The target was an SCP2 domain-containing protein from Bacillota, and the sequence used here may be just one domain of it.

Target sequence: MTPDGATGSVTADDLTAILEDFKERANENRIVRKMLKDWTRNIQVTATDLGRVWTIVVDNGTVLRIAAGPVEPRHVHIQSDAEALAGIFRGEKNPVEEFSKGNLKFTGSARDEMRIDAVIQYIWDD

The binding site was mostly helical. It took in R30, I31, K34 and M35, a patch around V96, and a run from R111 to W124, with N94, D125 and D126 in neighbouring loops. The binder was a nanobody of 113 residues, numbered sequentially along the chain rather than by an antibody scheme.

Starting nanobody: QVQLQESGGGLVQPGGSLRLSCAASGTDIINHLMGWYRQAPGKERELVASIVGTDFPYYAESVEGRFTISRDNVKNTLYLQMNSLKPEDTAMYYCRDRYTRSWGQGTQVTVSS

All structures and outcomes here were computed, so experiments might tell a different story. A script chose the mutations, and each design was compared with the parent sequence, meaning the best one so far.

The first design paired D55->G in CDR2 with Y99->K in CDR3, and it was predicted to bind worse. D55 had formed a salt bridge with the target's R111, while Y99 had rested against the target's N94. Neither replacement kept a steady contact. In CDR1, N31 and L33 also lost their backbone hydrogen bonds to the target's Q121, and a new one from Y59 to the target's K34 apparently did not compensate.

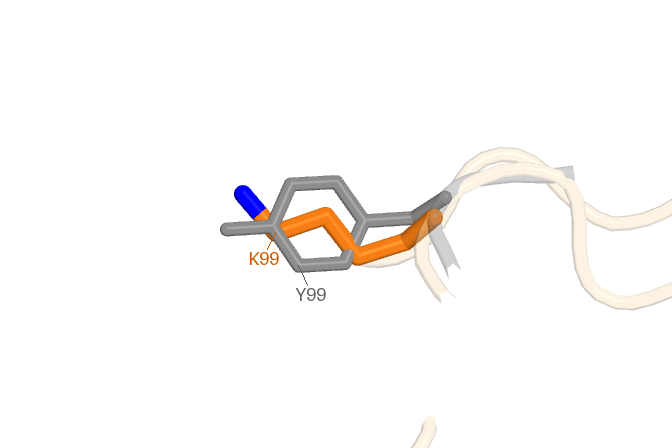
Y99->K, with the old binder laid onto the new pose, the old side chain in gray and the new one in orange; target residues, blue in these close-ups, are too distant to appear here. These views use one predicted model apiece and draw its polar contacts as dashes; some don't hold up in repeat predictions, and the text doesn't count them.

What L33->F did, basically, was cut predicted binding sharply. This CDR1 leucine had nestled against the target's Q121, Y122 and D125, with its backbone bonded to Q121. With phenylalanine, the nanobody could not be placed reliably. A larger, stiffer ring may have been awkward in that spot, though there were no trustworthy contacts to confirm it.

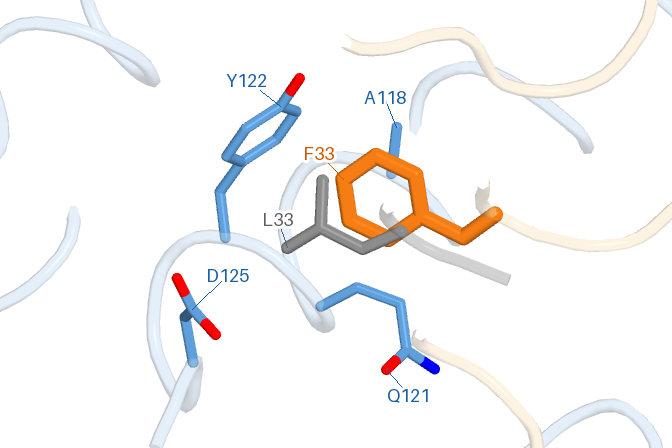
L33->F beside the target's A118, Q121, Y122 and D125.

For F56->L with Y99->R, the takeaway was that modelled binding deteriorated. In CDR2, F56 had spanned the target's M35, M114, R115 and A118 and made a backbone hydrogen bond to Y122. Leucine reached only M114 and R115, suggesting that it covered this patch less well than a ring. The new R99 stayed against the target's N94 and paired with D125, but the nanobody's R98 lost its own salt bridge to D125, so that charge pair merely changed hands.

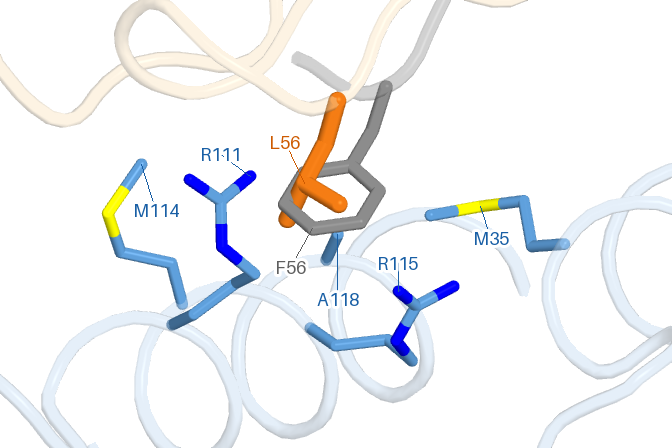
F56->L among the target's M35, R111, M114, R115 and A118.

In the design with Y58->M and Y99->A, the predicted interaction was weakened. Methionine actually widened the contact at this CDR2 position, adding the target's K34 and M35 to the I31 that tyrosine had touched. Alanine, however, let go of the target's N94, and F56 lost its backbone bond to the target's Y122. Either mutation could have been responsible.

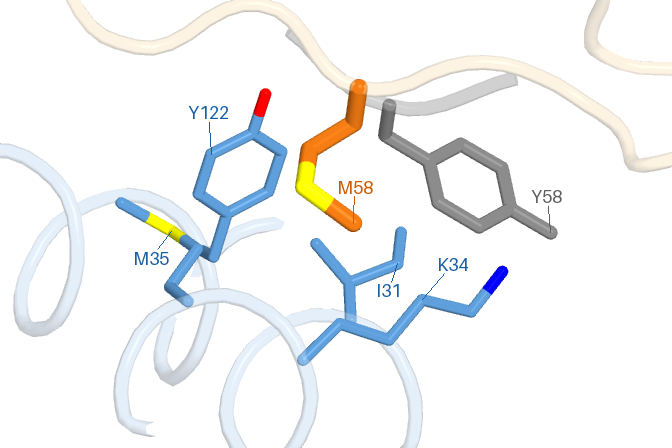
Y58->M near the target's I31, K34, M35 and Y122.

Combining F56->L and Y58->L gave a binder predicted to be far looser than the parent sequence. No dependable binding pose emerged. Both CDR2 rings, which had lain against the target's I31, M35 and M114 among others, became smaller branched side chains. Keeping them hydrophobic was apparently not enough.

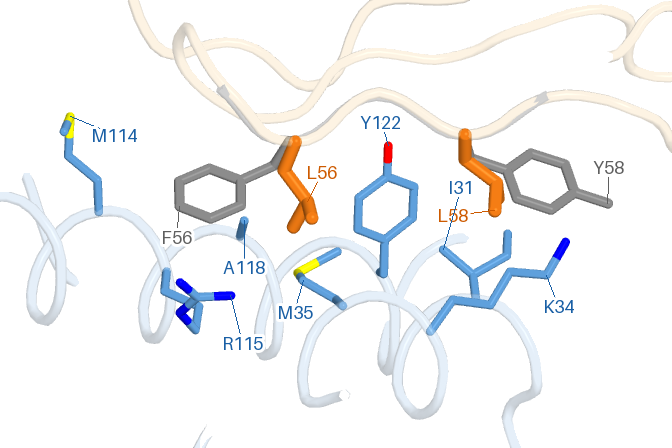
F56->L and Y58->L, laid onto the parent's pose, with target residues including I31, M35, M114 and Y122.

The design carrying F56->L and Y59->H was dropped, with much worse predicted binding. Its placement on the target was again uncertain. Y59, in CDR2, had only grazed the target's K34, so suspicion fell more naturally on the loss of the well-packed F56 ring. Still, F56->L was never tested alone.

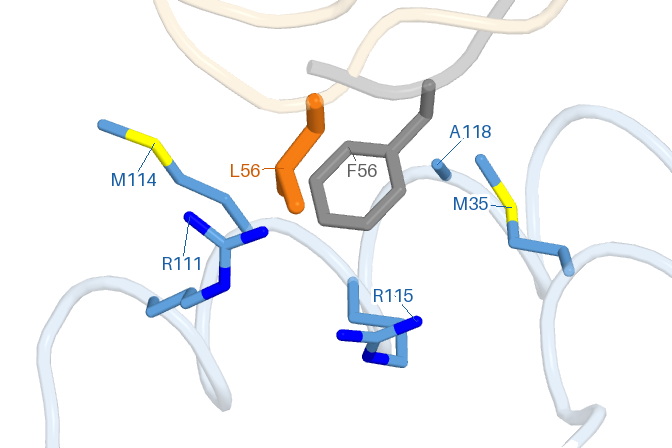
F56->L with the target's M35, R111, M114, R115 and A118.

D55->E essentially left predicted binding as it was. Glutamate kept the negative charge and the salt bridge to the target's R111, so the position seemed to tolerate the extra length. The nanobody's R96 gained a salt bridge to the target's D126 without any clear benefit, and the starting sequence remained the parent.

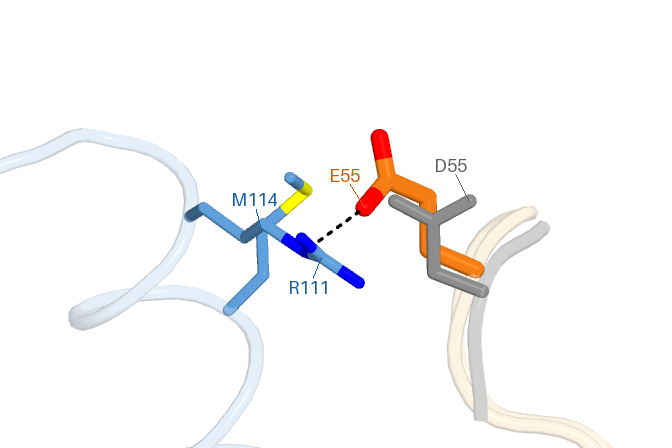
D55->E next to the target's R111 and M114.

With H32->R in CDR1 and G53->N in CDR2, the upshot was that predicted binding improved. Position 32 only brushed the target's Q121 before and after. G53 had made no steady contact, whereas asparagine leaned on the target's M114 and hydrogen-bonded to its backbone. Elsewhere, D55 settled against M114 and N31 against the target's V96, although F56 gave up its contact with A118 and its bond to Y122. The new amide at 53 looked the likelier contributor, but the mutations were not separated. Both were carried into the new parent sequence.

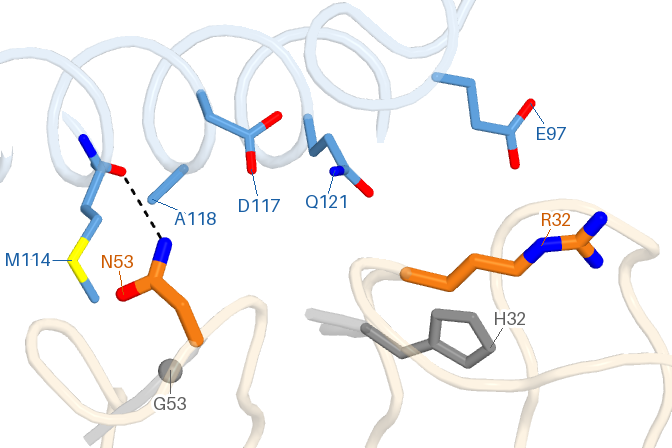
G53->N and H32->R with the target's E97, M114, D117, A118 and Q121.

In the L33->P and S50->G design, the modelled interaction was greatly weakened. Proline still touched the target's Q121 but lost Y122, D125 and the backbone bond to Q121, which fits with proline having no backbone NH to donate. In CDR2, glycine kept a backbone bond to Y122 but lacked serine's side-chain bond and packing. N31 also lost its bond to Q121. New hydrogen bonds from Y37 and Y59, to the target's D125 and K34 respectively, did not rescue the design.

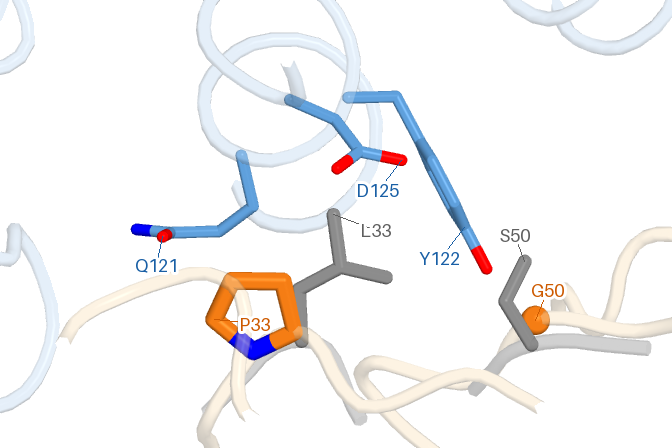
L33->P and S50->G beside the target's Q121, Y122 and D125.

D55->L together with R98->S produced a binder predicted to be tighter than its parent. Leucine surrendered the salt bridge but still lay against the target's R111 and M114, where a hydrophobic side chain could plausibly suit the methionine and the arginine's carbon stem. In CDR3, R98 had been resting on the target's W124 and D125 and bonding to the W124 backbone. The much smaller serine left W124 and hydrogen-bonded to D125. Whichever mattered more, both joined the parent sequence.

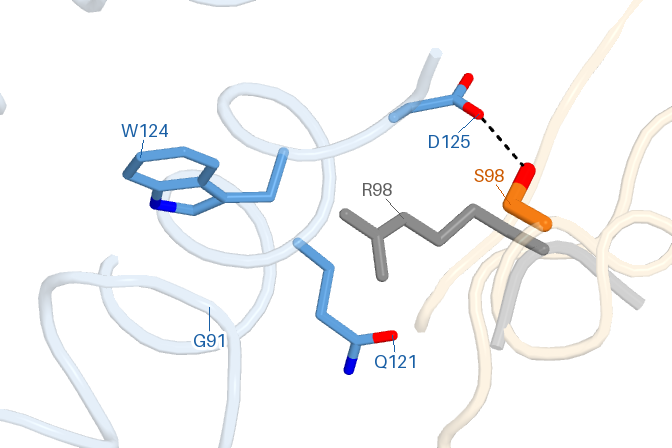
R98->S near the target's G91, Q121, W124 and D125.

The R96->Y design was discarded, as it was expected to bind far worse. This CDR3 arginine had formed a salt bridge with the target's D125, and without it the prediction did not settle on a convincing pose. Since this was a lone mutation, it pointed clearly to position 96, probably because a neutral ring could not replace a positive charge facing the target's acidic loop.

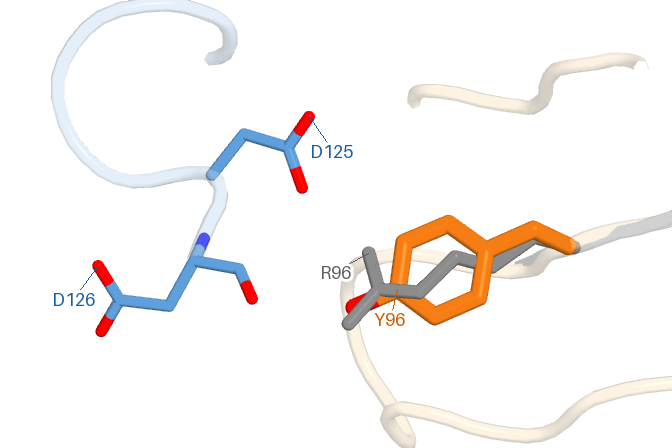
R96->Y, laid onto the parent's pose, with the target's D125 and D126.

What N31->I and F56->T did together was reduce predicted binding. Isoleucine kept the CDR1 backbone bond to the target's Q121 but lost the contact with V96. Threonine, small and polar, held on to none of the target's M35, R111, M114 and R115, all of which F56 had covered. L55 also slipped off R111, and the framework's E64 lost its salt bridge with the target's K34. The missing ring seemed the larger change, though it was not isolated.

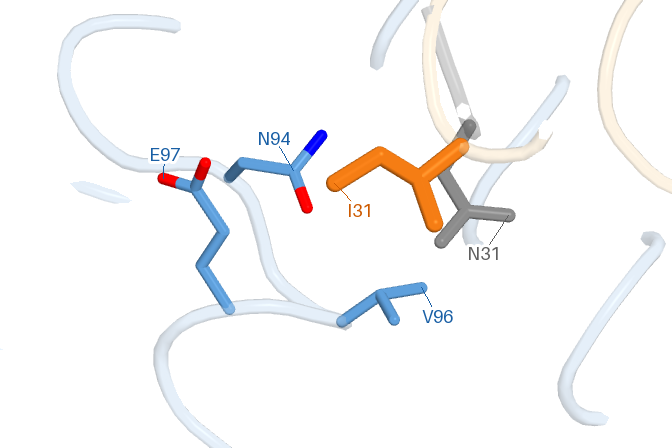
N31->I near the target's N94, V96 and E97.

The takeaway for T54->P was that computed binding improved. The contacts did not explain why, since both threonine and proline only skimmed the target's M114. Proline restricts the backbone and may have steadied CDR2 in a useful shape, but that remained a guess. The mutation was carried forward.

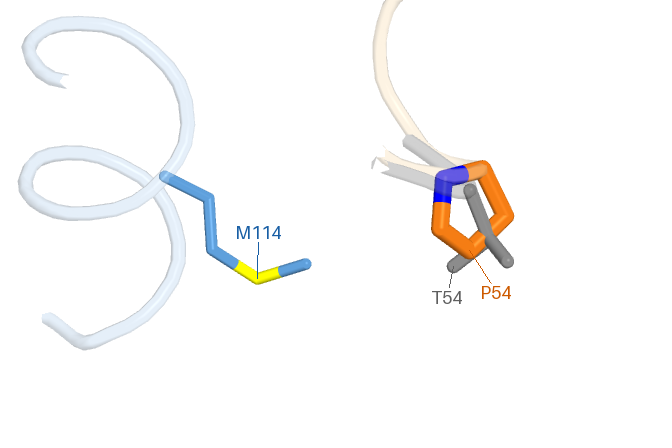
T54->P beside the target's M114.

When L33->F was tried again on this newer parent sequence, the predicted interaction was weakened, though less severely than before. This time the ring could be placed against the target's Q121, Y122 and D125, just like leucine. However, the backbone bonds to Q121 from both position 33 and N31 disappeared, while Y59 gained one to the target's K34. The extra bulk may have nudged CDR1 out of hydrogen-bonding position.

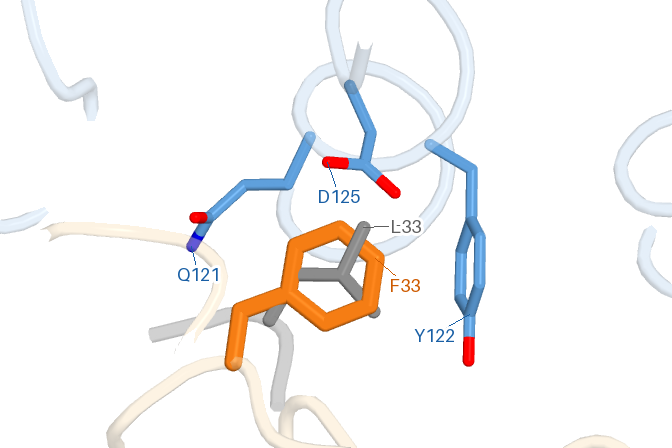
L33->F against the target's Q121, Y122 and D125.

Y58->L with R96->N came out far looser than the parent in the prediction. By now, Y58 was hydrogen-bonding to the target's R30 and lying against I31 and K34, while R96 paired with both D125 and D126. Leucine had no hydroxyl to offer and asparagine no charge. No credible pose was found, and either loss might have contributed.

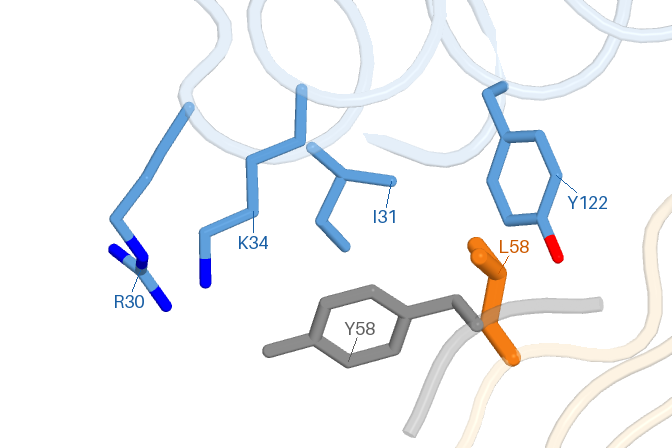
Y58->L with the target's R30, I31, K34 and Y122.

The design with F56->Y and R96->G was set aside, with much poorer predicted binding and no reliable pose. Tyrosine added a hydroxyl to the ring that had covered the target's M35, R111, M114 and R115, while glycine removed the side chain serving D125 and D126. Because replacing R96 alone had already been so damaging, this said little about tyrosine at 56.

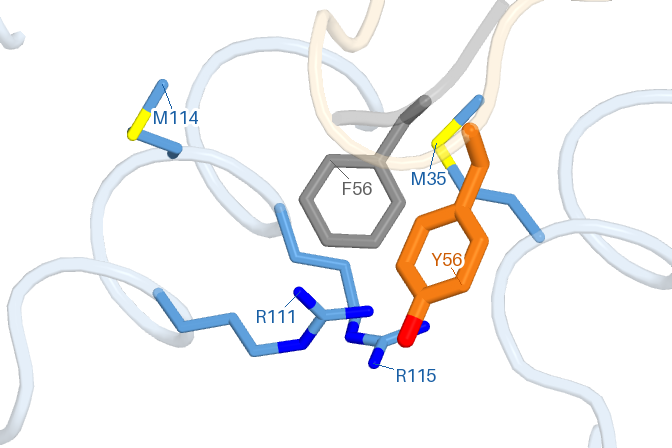
F56->Y, laid onto the parent's pose, among the target's M35, R111, M114 and R115.

The best design overall carried H32->R, G53->N, T54->P, D55->L and R98->S. It was predicted to bind far better than the starting nanobody, with a confidently modelled interface.

Final nanobody: QVQLQESGGGLVQPGGSLRLSCAASGTDIINRLMGWYRQAPGKERELVASIVNPLFPYYAESVEGRFTISRDNVKNTLYLQMNSLKPEDTAMYYCRDSYTRSWGQGTQVTVSS

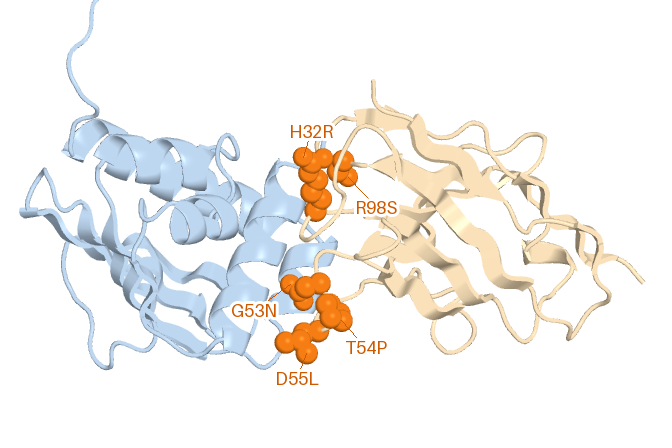
The final complex, with the target in pale blue, the nanobody in pale orange and the side chains that differ from the start as orange spheres.

Around the target's Q121 and Y122, the predictions favored leucine at nanobody position 33, intact backbone hydrogen bonds from N31 and L33, and close support from S50 and V52. At the acidic D125 and D126, they favored arginine at 96, with a small hydrogen-bonding serine accepted at 98.

Around the target's R111 and M114, the preferred CDR2 had asparagine at 53 to reach the backbone, proline at 54, leucine at 55 and a broad phenylalanine ring at 56. A negative charge at 55 proved dispensable, at least alongside R98->S. Y58 and E64 completed the interface, with the tyrosine meeting the target's R30, I31 and K34 and the glutamate pairing with K34.

The clearest things to avoid were extra bulk at 33 and loss of the arginine at 96. Designs that replaced F56, Y58 or Y99, or put proline at 33 and glycine at 50, were also predicted to bind worse, though those mutations always came in pairs and their individual costs remained uncertain.